A tyrosine on a loop is the landmark of this site on alkaline shock protein 23 from Oscillospiraceae, alongside a β-strand and the start of a helix. The binder set against it was an 89-residue minibinder.

Target sequence: MGESREYMTLPEENGSINISEEVIASIAVGAVREVEGVSGMMTAMGNSVTDLMNNRKNAQKSAKGVKIDATGAALTLDLYLTVEYGHPIPEVAENAQRAVMSSVEAMTGCAVEKVNIHVGGVTLN

Starting binder: DGYFFEDGPLYIPSIISVKVGKNEEVVPPGPLDFRGLSKKEIRKKFEMHLKIMREILAQFKERYPNYEIETDWSEKISREAFKDFLKSQ

Co-folded model of the target and the binder:
């Protein structure tokens, strides 16, 4: 990571800025931790046989509960989180989407096409 | 049908999703892991799962009344899966 951060926006400047998926994931995790009702992050360990066979691969890609697809012109993020029981899941998920999209775009200048929220569990008190 | 192992976690079709514009909100299926539990505890955990799924589906329908809510979850299918799981024990 060079200290030349004069090119946070992507395409027209005097070169390119490479922003690692690890940095984007850290921004996304930080954003969702501030959302009311989010109780934690999950690894992307699926609950199916197919997901079990891919767990090693998915765990490496989603160690922070964030999966990033940067192959298109804009980012697609998938977040895997838990919600505290008693909070409306659709509202928590929508707030998480906005927080992630806003924070990633603001801090990196990368366009975000979509943020998919996966609520993999509900935590009880 | 969403079931993978007789002795392992019970996998029930439980996806509830809605697309709002280009974004998607998803509740993916979670396994019900009953290892180490008594039969009473297993039934209680299963009933709690149904309660939570009913609440989540209701929340989505209330929040997004003008969108199609996609789901493969049903209480009937879940109960049939659970009954089959108990027979396999």
């Amino acid at each position: 990571m060079g200290e030349s951060r004069e090119y946070m926006t992507l395409p027209e400047e005097n070169g390119s800025i490479n922003i690692s998926e690890e940095v984007i994931a850290s921004i996304a995790v930080g954003a969702v931790r501030e959302v009311e009702g989010v109780s934690g992050m999950m690894t992307a360990m699926g609950n199916s046989v197919t997901d079990l066979m891919n767990n090693r691969k998915n765990a490496q890609k989603s160690a922070k509960g964030v999966k990033i697809d940067a192959t298109g012109a804009a980012l697609t993020l998938d977040l895997y989180l838990t919600v505290e029981y008693g909070h409306p899941i659709p509202e928590v998920a929508e707030n998480a989407q906005r927080a992630v999209m806003s924070s990633v775009e603001a801090m990196t200048g990368c366009a975000v096409e979509k943020v998919n929220i996966h609520v993999g569990g509900v935590t009880l008190n | 049908d969403g079931y993978f192992f007789e002795d392992g976690p019970l996998y029930i079709p439980s996806i509830i999703s809605v697309k709002v514009g280009k974004n998607e909100e998803v509740v993916p299926p979670g396994p019900l892991d009953f290892r180490g539990l008594s039969k009473k505890e297993i039934r209680k955990k299963f009933e709690m799962h149904l309660k939570i799924m009913r609440e989540i589906l209701a929340q989505f329908k209330e929040r997004y009344p003008n969108y199609e809510i996609e789901t493969d979850w049903s209480e009937k299918i879940s109960r049939e899966a659970f009954k089959d799981f108990l027979k396999s024990q």

All the structures and binding changes here came from computational prediction, and none was measured at the bench.

At the start, the binder's fourth strand, from N23 to P28, ran along target residues K114 to G120. The binder's first helix covered target Y85, I89 and P90 and reached E94, V122 and L124. Each design below added a mutation to the best design so far, which I'll call the baseline.

For E24->T, the predicted binding verdict was neutral. Binder E24, on the fourth strand, had hydrogen-bonded through its backbone to target N116 and I117, whereas threonine only grazed A93 and I117. The contacts don't explain why that cost nothing, but the glutamate side chain appeared dispensable. The starting design remained the baseline.

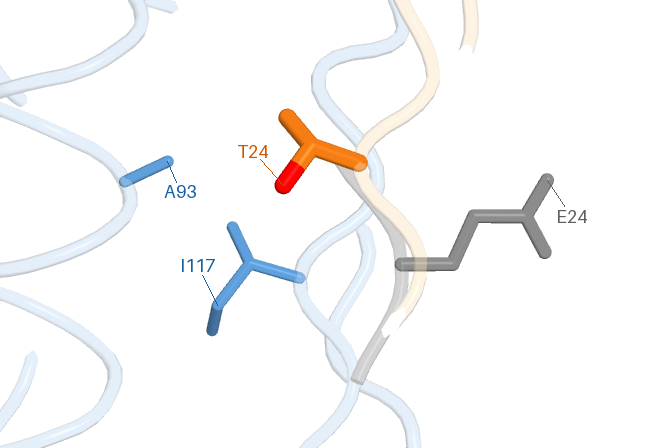
E24->T near target A93 and I117, with the old binder overlaid on the new pose, the old side chain gray, the new one orange and target residues blue. Here and below, any dashes link polar atoms that lie close in one sampled model; the text follows the consensus of the predictions, so the two can differ.

V26->Y rendered the binder less potent at binding the target in the prediction, and was dropped. The valine's backbone had paired with target I117 and V119 in the middle of the adjoining strands. With tyrosine, the binder could not be placed reliably. Perhaps the large ring fitted poorly where a compact, β-branched residue had supported the pairing.

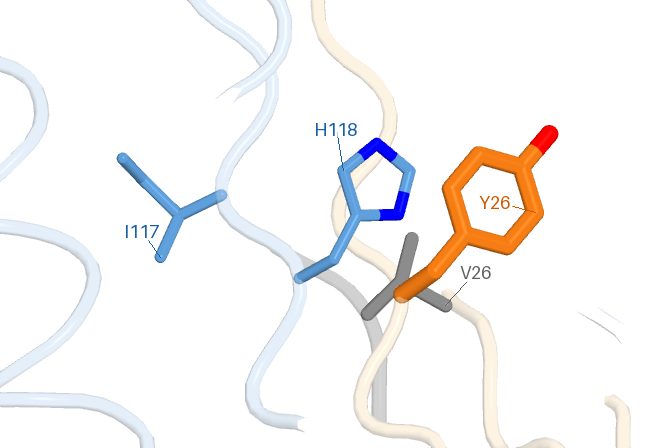
V26->Y beside target I117 and H118.

The E55->M variant showed reduced predicted binding and was also set aside. On the binder's first helix, E55 had both rested against target Y85 and hydrogen-bonded to it. The mutant gave no trustworthy pose to inspect, but methionine is a poor substitute for a carboxylate as a hydrogen-bond acceptor, so losing that bond was a plausible cause.

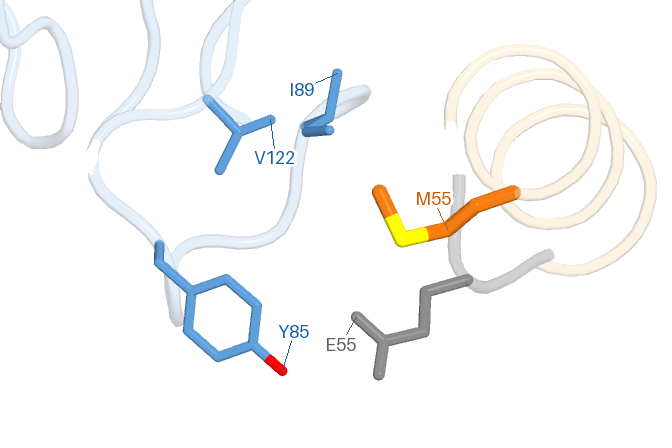
E55->M with target Y85, I89 and V122.

The binder was next modified through Q59->E, and its predicted affinity fell, so glutamine stayed. This helix residue had touched target P90 and hydrogen-bonded to the backbone of I89. The new pose was uncertain. Glutamate has nearly the same shape as glutamine, but adds a charge and lacks the amide that can donate to a backbone carbonyl, and either difference could have mattered.

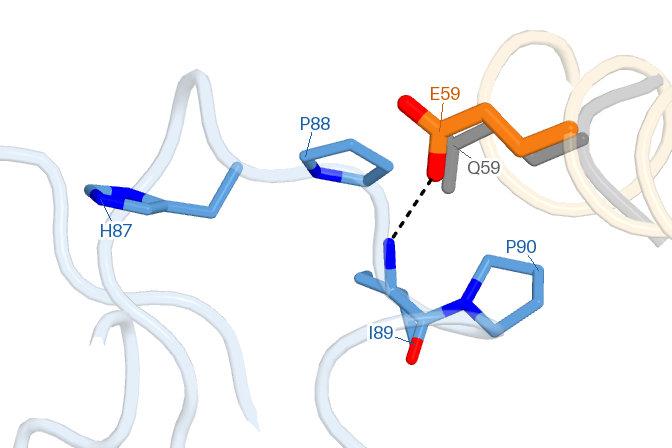
Q59->E with target H87, P88, I89 and P90.

Modeling suggested that, upon E25->I, the binder gained a great deal of affinity. E25, on the fourth strand, had lain against target A93 and hydrogen-bonded to the backbone of E94. Isoleucine kept only the A93 contact, but its neighbors picked up others: binder K22 formed a salt bridge with target E113 and leaned on K114, and binder E24 settled against N116.

My reading is that removing a negative charge near target E94 helped, and that a β-branched residue steadied the strand. This design became the baseline.

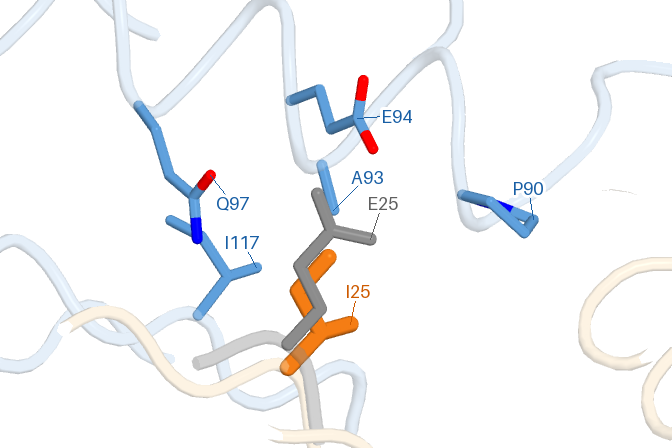
E25->I among target P90, A93, E94, Q97 and I117.

Looking at Q59->M, the computed verdict was strongly unfavorable, and the mutation was not kept. Methionine still lay against target P88 and P90 and also touched I89, but the hydrogen bond to the I89 backbone was gone. Elsewhere, binder M48 left Y85 and L124, and binder K22 stopped packing against E113, while the binder's E24 backbone gained a bond to Q97. Neither glutamate nor methionine offers a side-chain donor, which suggested that the amide was what counted at position 59.

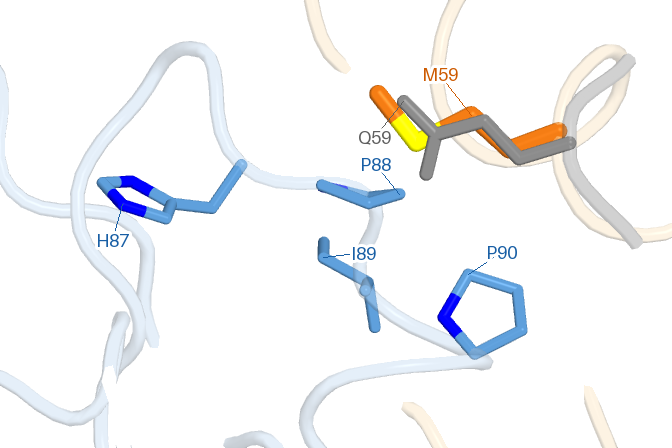
Q59->M with target H87, P88, I89 and P90.

I52->W left the binder far less potent in the model, so isoleucine was retained. From the first helix, I52 had nestled against target Y85 and V122. Tryptophan merely brushed V122, and binder M48 lost its contacts with Y85 and L124. The indole was probably too bulky for the space, a reminder that a larger hydrophobic residue can end up making less contact.

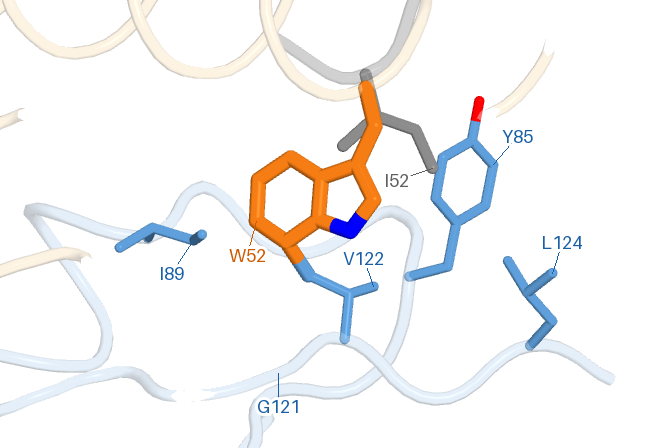
I52->W among target Y85, I89, G121, V122 and L124.

The P28->D variant showed improved predicted binding. Proline, on the fourth strand, had sat against target V119 and G120, whereas aspartate made a backbone-to-backbone hydrogen bond with V119. Proline has no backbone NH to donate, so replacing it probably let the strand pairing extend. Binder M48 again lost Y85 and L124, so that loss alone was unlikely to explain the preceding setbacks. The baseline now carried both E25->I and P28->D.

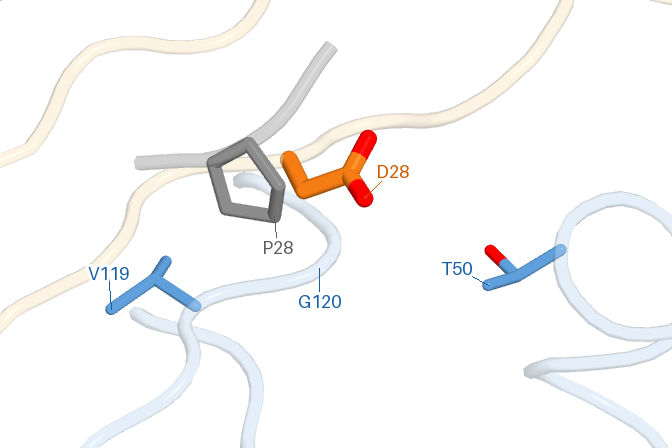
P28->D near target T50, V119 and G120.

With the binder modified through N23->S, its expected affinity held steady. Serine preserved this strand position's hydrogen bond to the backbone of target V115 but gave up asparagine's packing against Q97 and K114. Binder I25 picked up Q97, while binder E24 stopped packing against N116. A small polar residue seemed sufficient, and the baseline did not change.

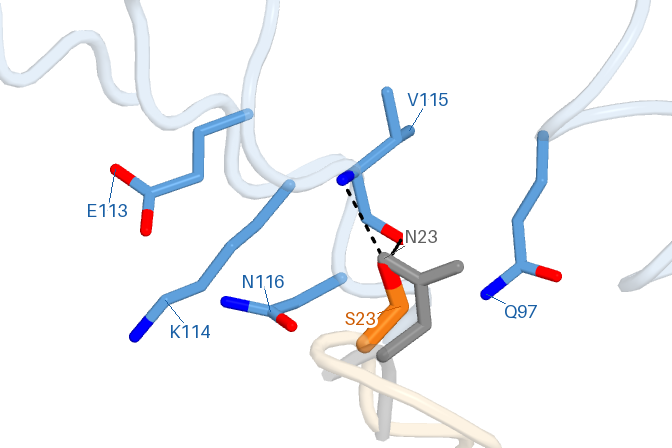
N23->S with target Q97, E113, K114, V115 and N116.

Modeling indicated that the binder retained its affinity upon Y3->R. The tyrosine, on the binder's first strand, had touched target M53, and arginine found no lasting partner. That outlying contact apparently contributed little. The mutation was not carried forward.

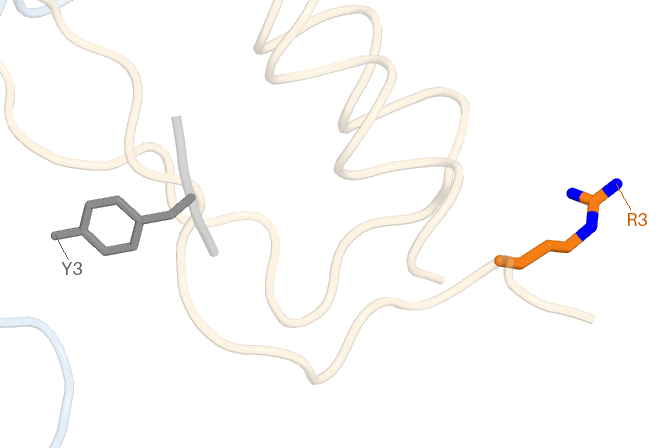
Y3->R, with the old binder overlaid on the new pose and no target residue near enough to draw.

For I25->T, the modeled verdict was neutral, and isoleucine stayed. Threonine maintained the contact with target A93 and added a hydrogen bond to Q97. Both residues are uncharged and β-branched, so those shared traits, more than hydrophobicity itself, probably accounted for the advantage over the original glutamate.

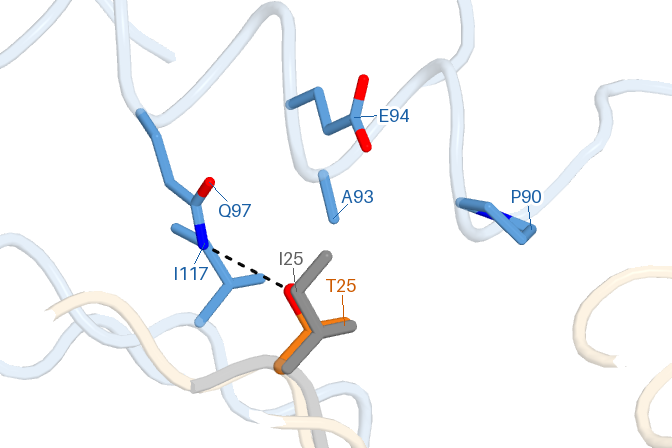
I25->T among target P90, A93, E94, Q97 and I117.

E55->V was predicted to make the binder less potent and was rejected. Valine made no stable contact with the target, giving up both the packing and the hydrogen bond with Y85, and binder K51 lost its own bond to that tyrosine. Together with the methionine result, this suggested that Y85 needed a polar partner long enough to reach it. Valine's modest helix propensity may have added to the cost.

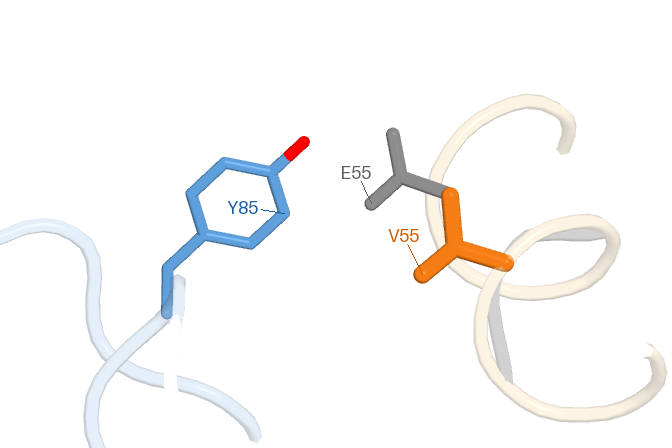
E55->V beside target Y85.

The P31->L variant showed essentially unchanged binding in the model. This binder loop position had made no consistent contact, and leucine reached target T50 and M53. Binder V27 also gained contact with V119, and binder M48 with L124. The contacts don't explain why the extra packing brought no benefit, and the baseline kept its proline.

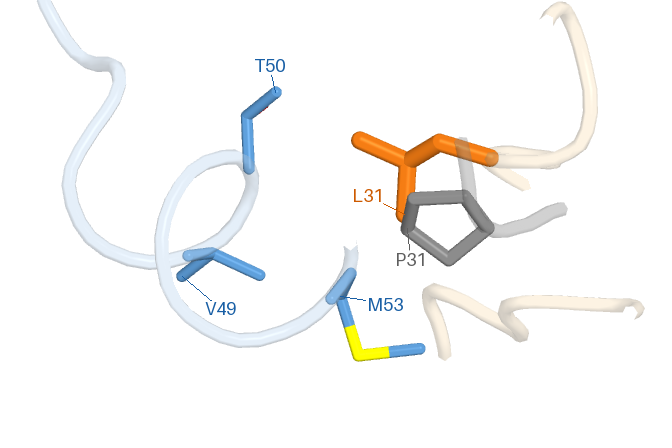
P31->L near target V49, T50 and M53.

When the binder was altered through N23->D, its computed affinity stayed level. Aspartate reproduced asparagine's contacts, lying against target Q97 and K114 and hydrogen-bonding to the V115 backbone. A negative charge near that lysine brought no evident reward, so N23 remained.

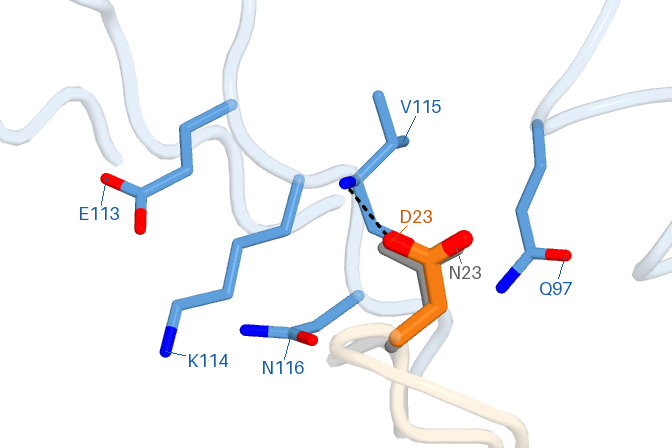
N23->D with target Q97, E113, K114, V115 and N116.

Modeling suggested that, upon R63->K, the binder kept its affinity. On the first helix, arginine had rested on target P90 and formed a salt bridge with E94. Lysine did the same and also paired with E91. Either long cation seemed to suit this acidic patch, and the baseline kept arginine.

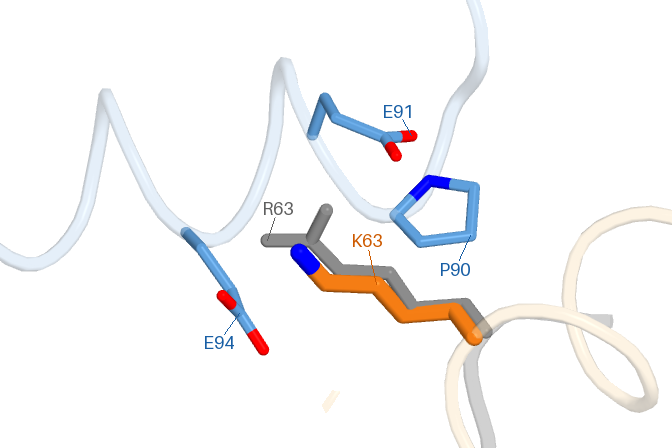
R63->K with target P90, E91 and E94.

Looking at Y3->I, the predicted verdict was neutral. Isoleucine lost the tyrosine's contact with target M53 and formed no steady replacement. A hydrophobic residue thus fared like the charged arginine on this part of the first strand, and it was not adopted either.

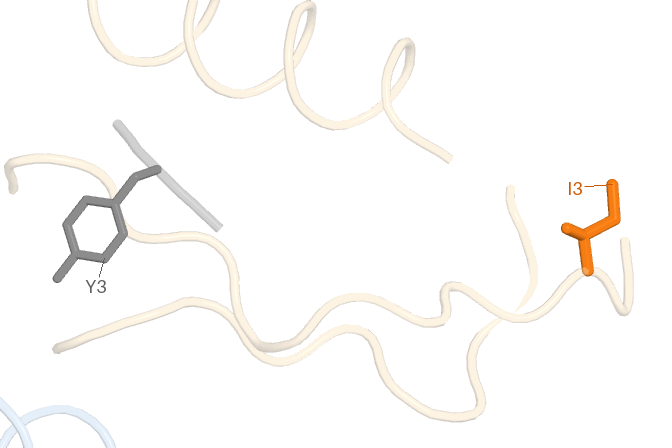
Y3->I, with the old binder superimposed on the new pose and no target residue within drawing range.

D28->N rendered the binder neither more nor less potent in the prediction, and aspartate stayed. Asparagine made the same backbone hydrogen bond with target V119. That supported the idea that the gain over proline had come from the main chain and owed little to the negative charge.

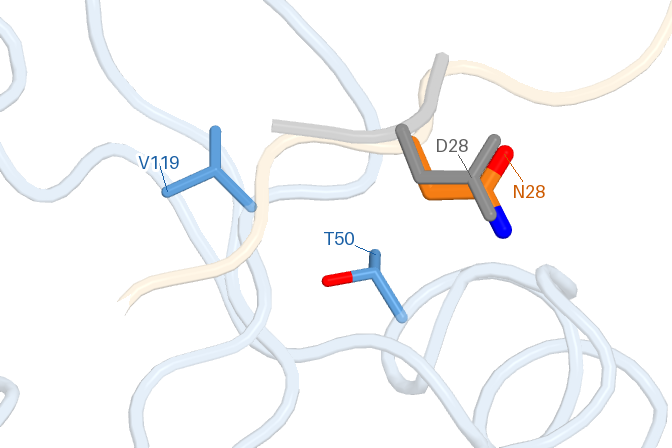
D28->N near target T50 and V119.

The Y3->L variant showed unchanged predicted binding and was not kept. Like arginine and isoleucine, leucine gave up target M53 without settling against anything else on the target, again suggesting that binder position 3 carried little of the interface.

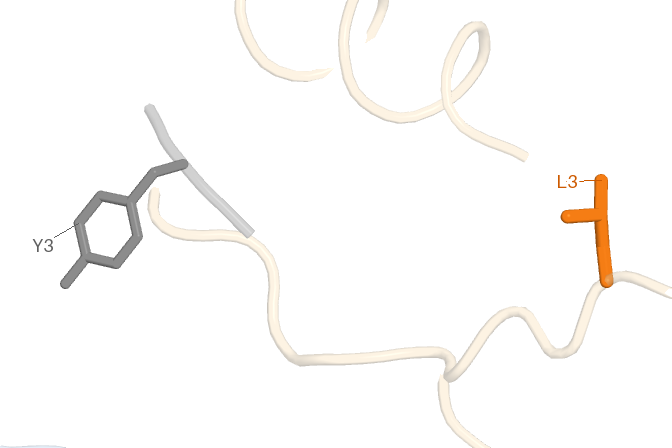
Y3->L, with the old binder laid over the new pose and no target residue close enough to show.

The best design overall was the starting binder with E25->I and P28->D. Its predicted binding was far better than the start's, and its interface was modeled with confidence.

Final binder: DGYFFEDGPLYIPSIISVKVGKNEIVVDPGPLDFRGLSKKEIRKKFEMHLKIMREILAQFKERYPNYEIETDWSEKISREAFKDFLKSQ

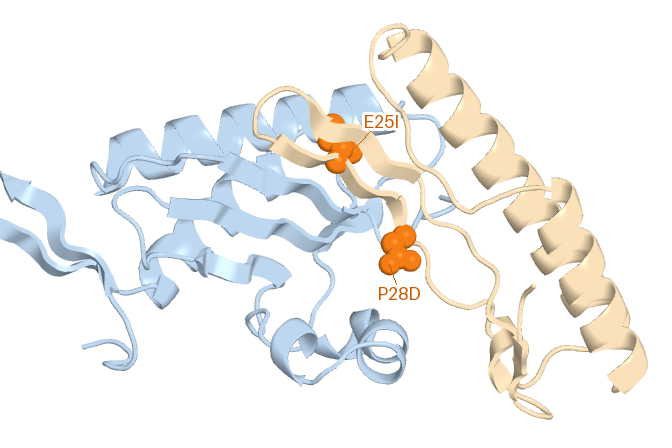
The whole final complex, with the target pale blue, the binder pale orange and the side chains that differ from the start as orange spheres.

Taken together, the predictions favored a binder that paired a strand with target V115 to V119 and laid a helix across Y85, I89 and P90. On the binder's strand, that meant an uncharged β-branched residue at 25 against target A93, valine over tyrosine at 26, and a residue with a free backbone NH at 28. Asparagine, serine and aspartate all served at 23, each bonding to the target's V115 backbone.

On the binder's helix, the predictions favored isoleucine at 52 against target Y85 and V122, glutamate at 55 joining binder K51 in bonding to Y85, and glutamine at 59 for the target's I89 backbone. Either arginine or lysine at 63 suited target E94. Binder positions 3, 24 and 31 tolerated the mutations tried without benefiting from them. The choices to avoid, by these predictions, were glutamate at 25, proline at 28, bulky aromatics at 26 or 52, hydrophobic replacements at 55, and loss of the side-chain amide at 59.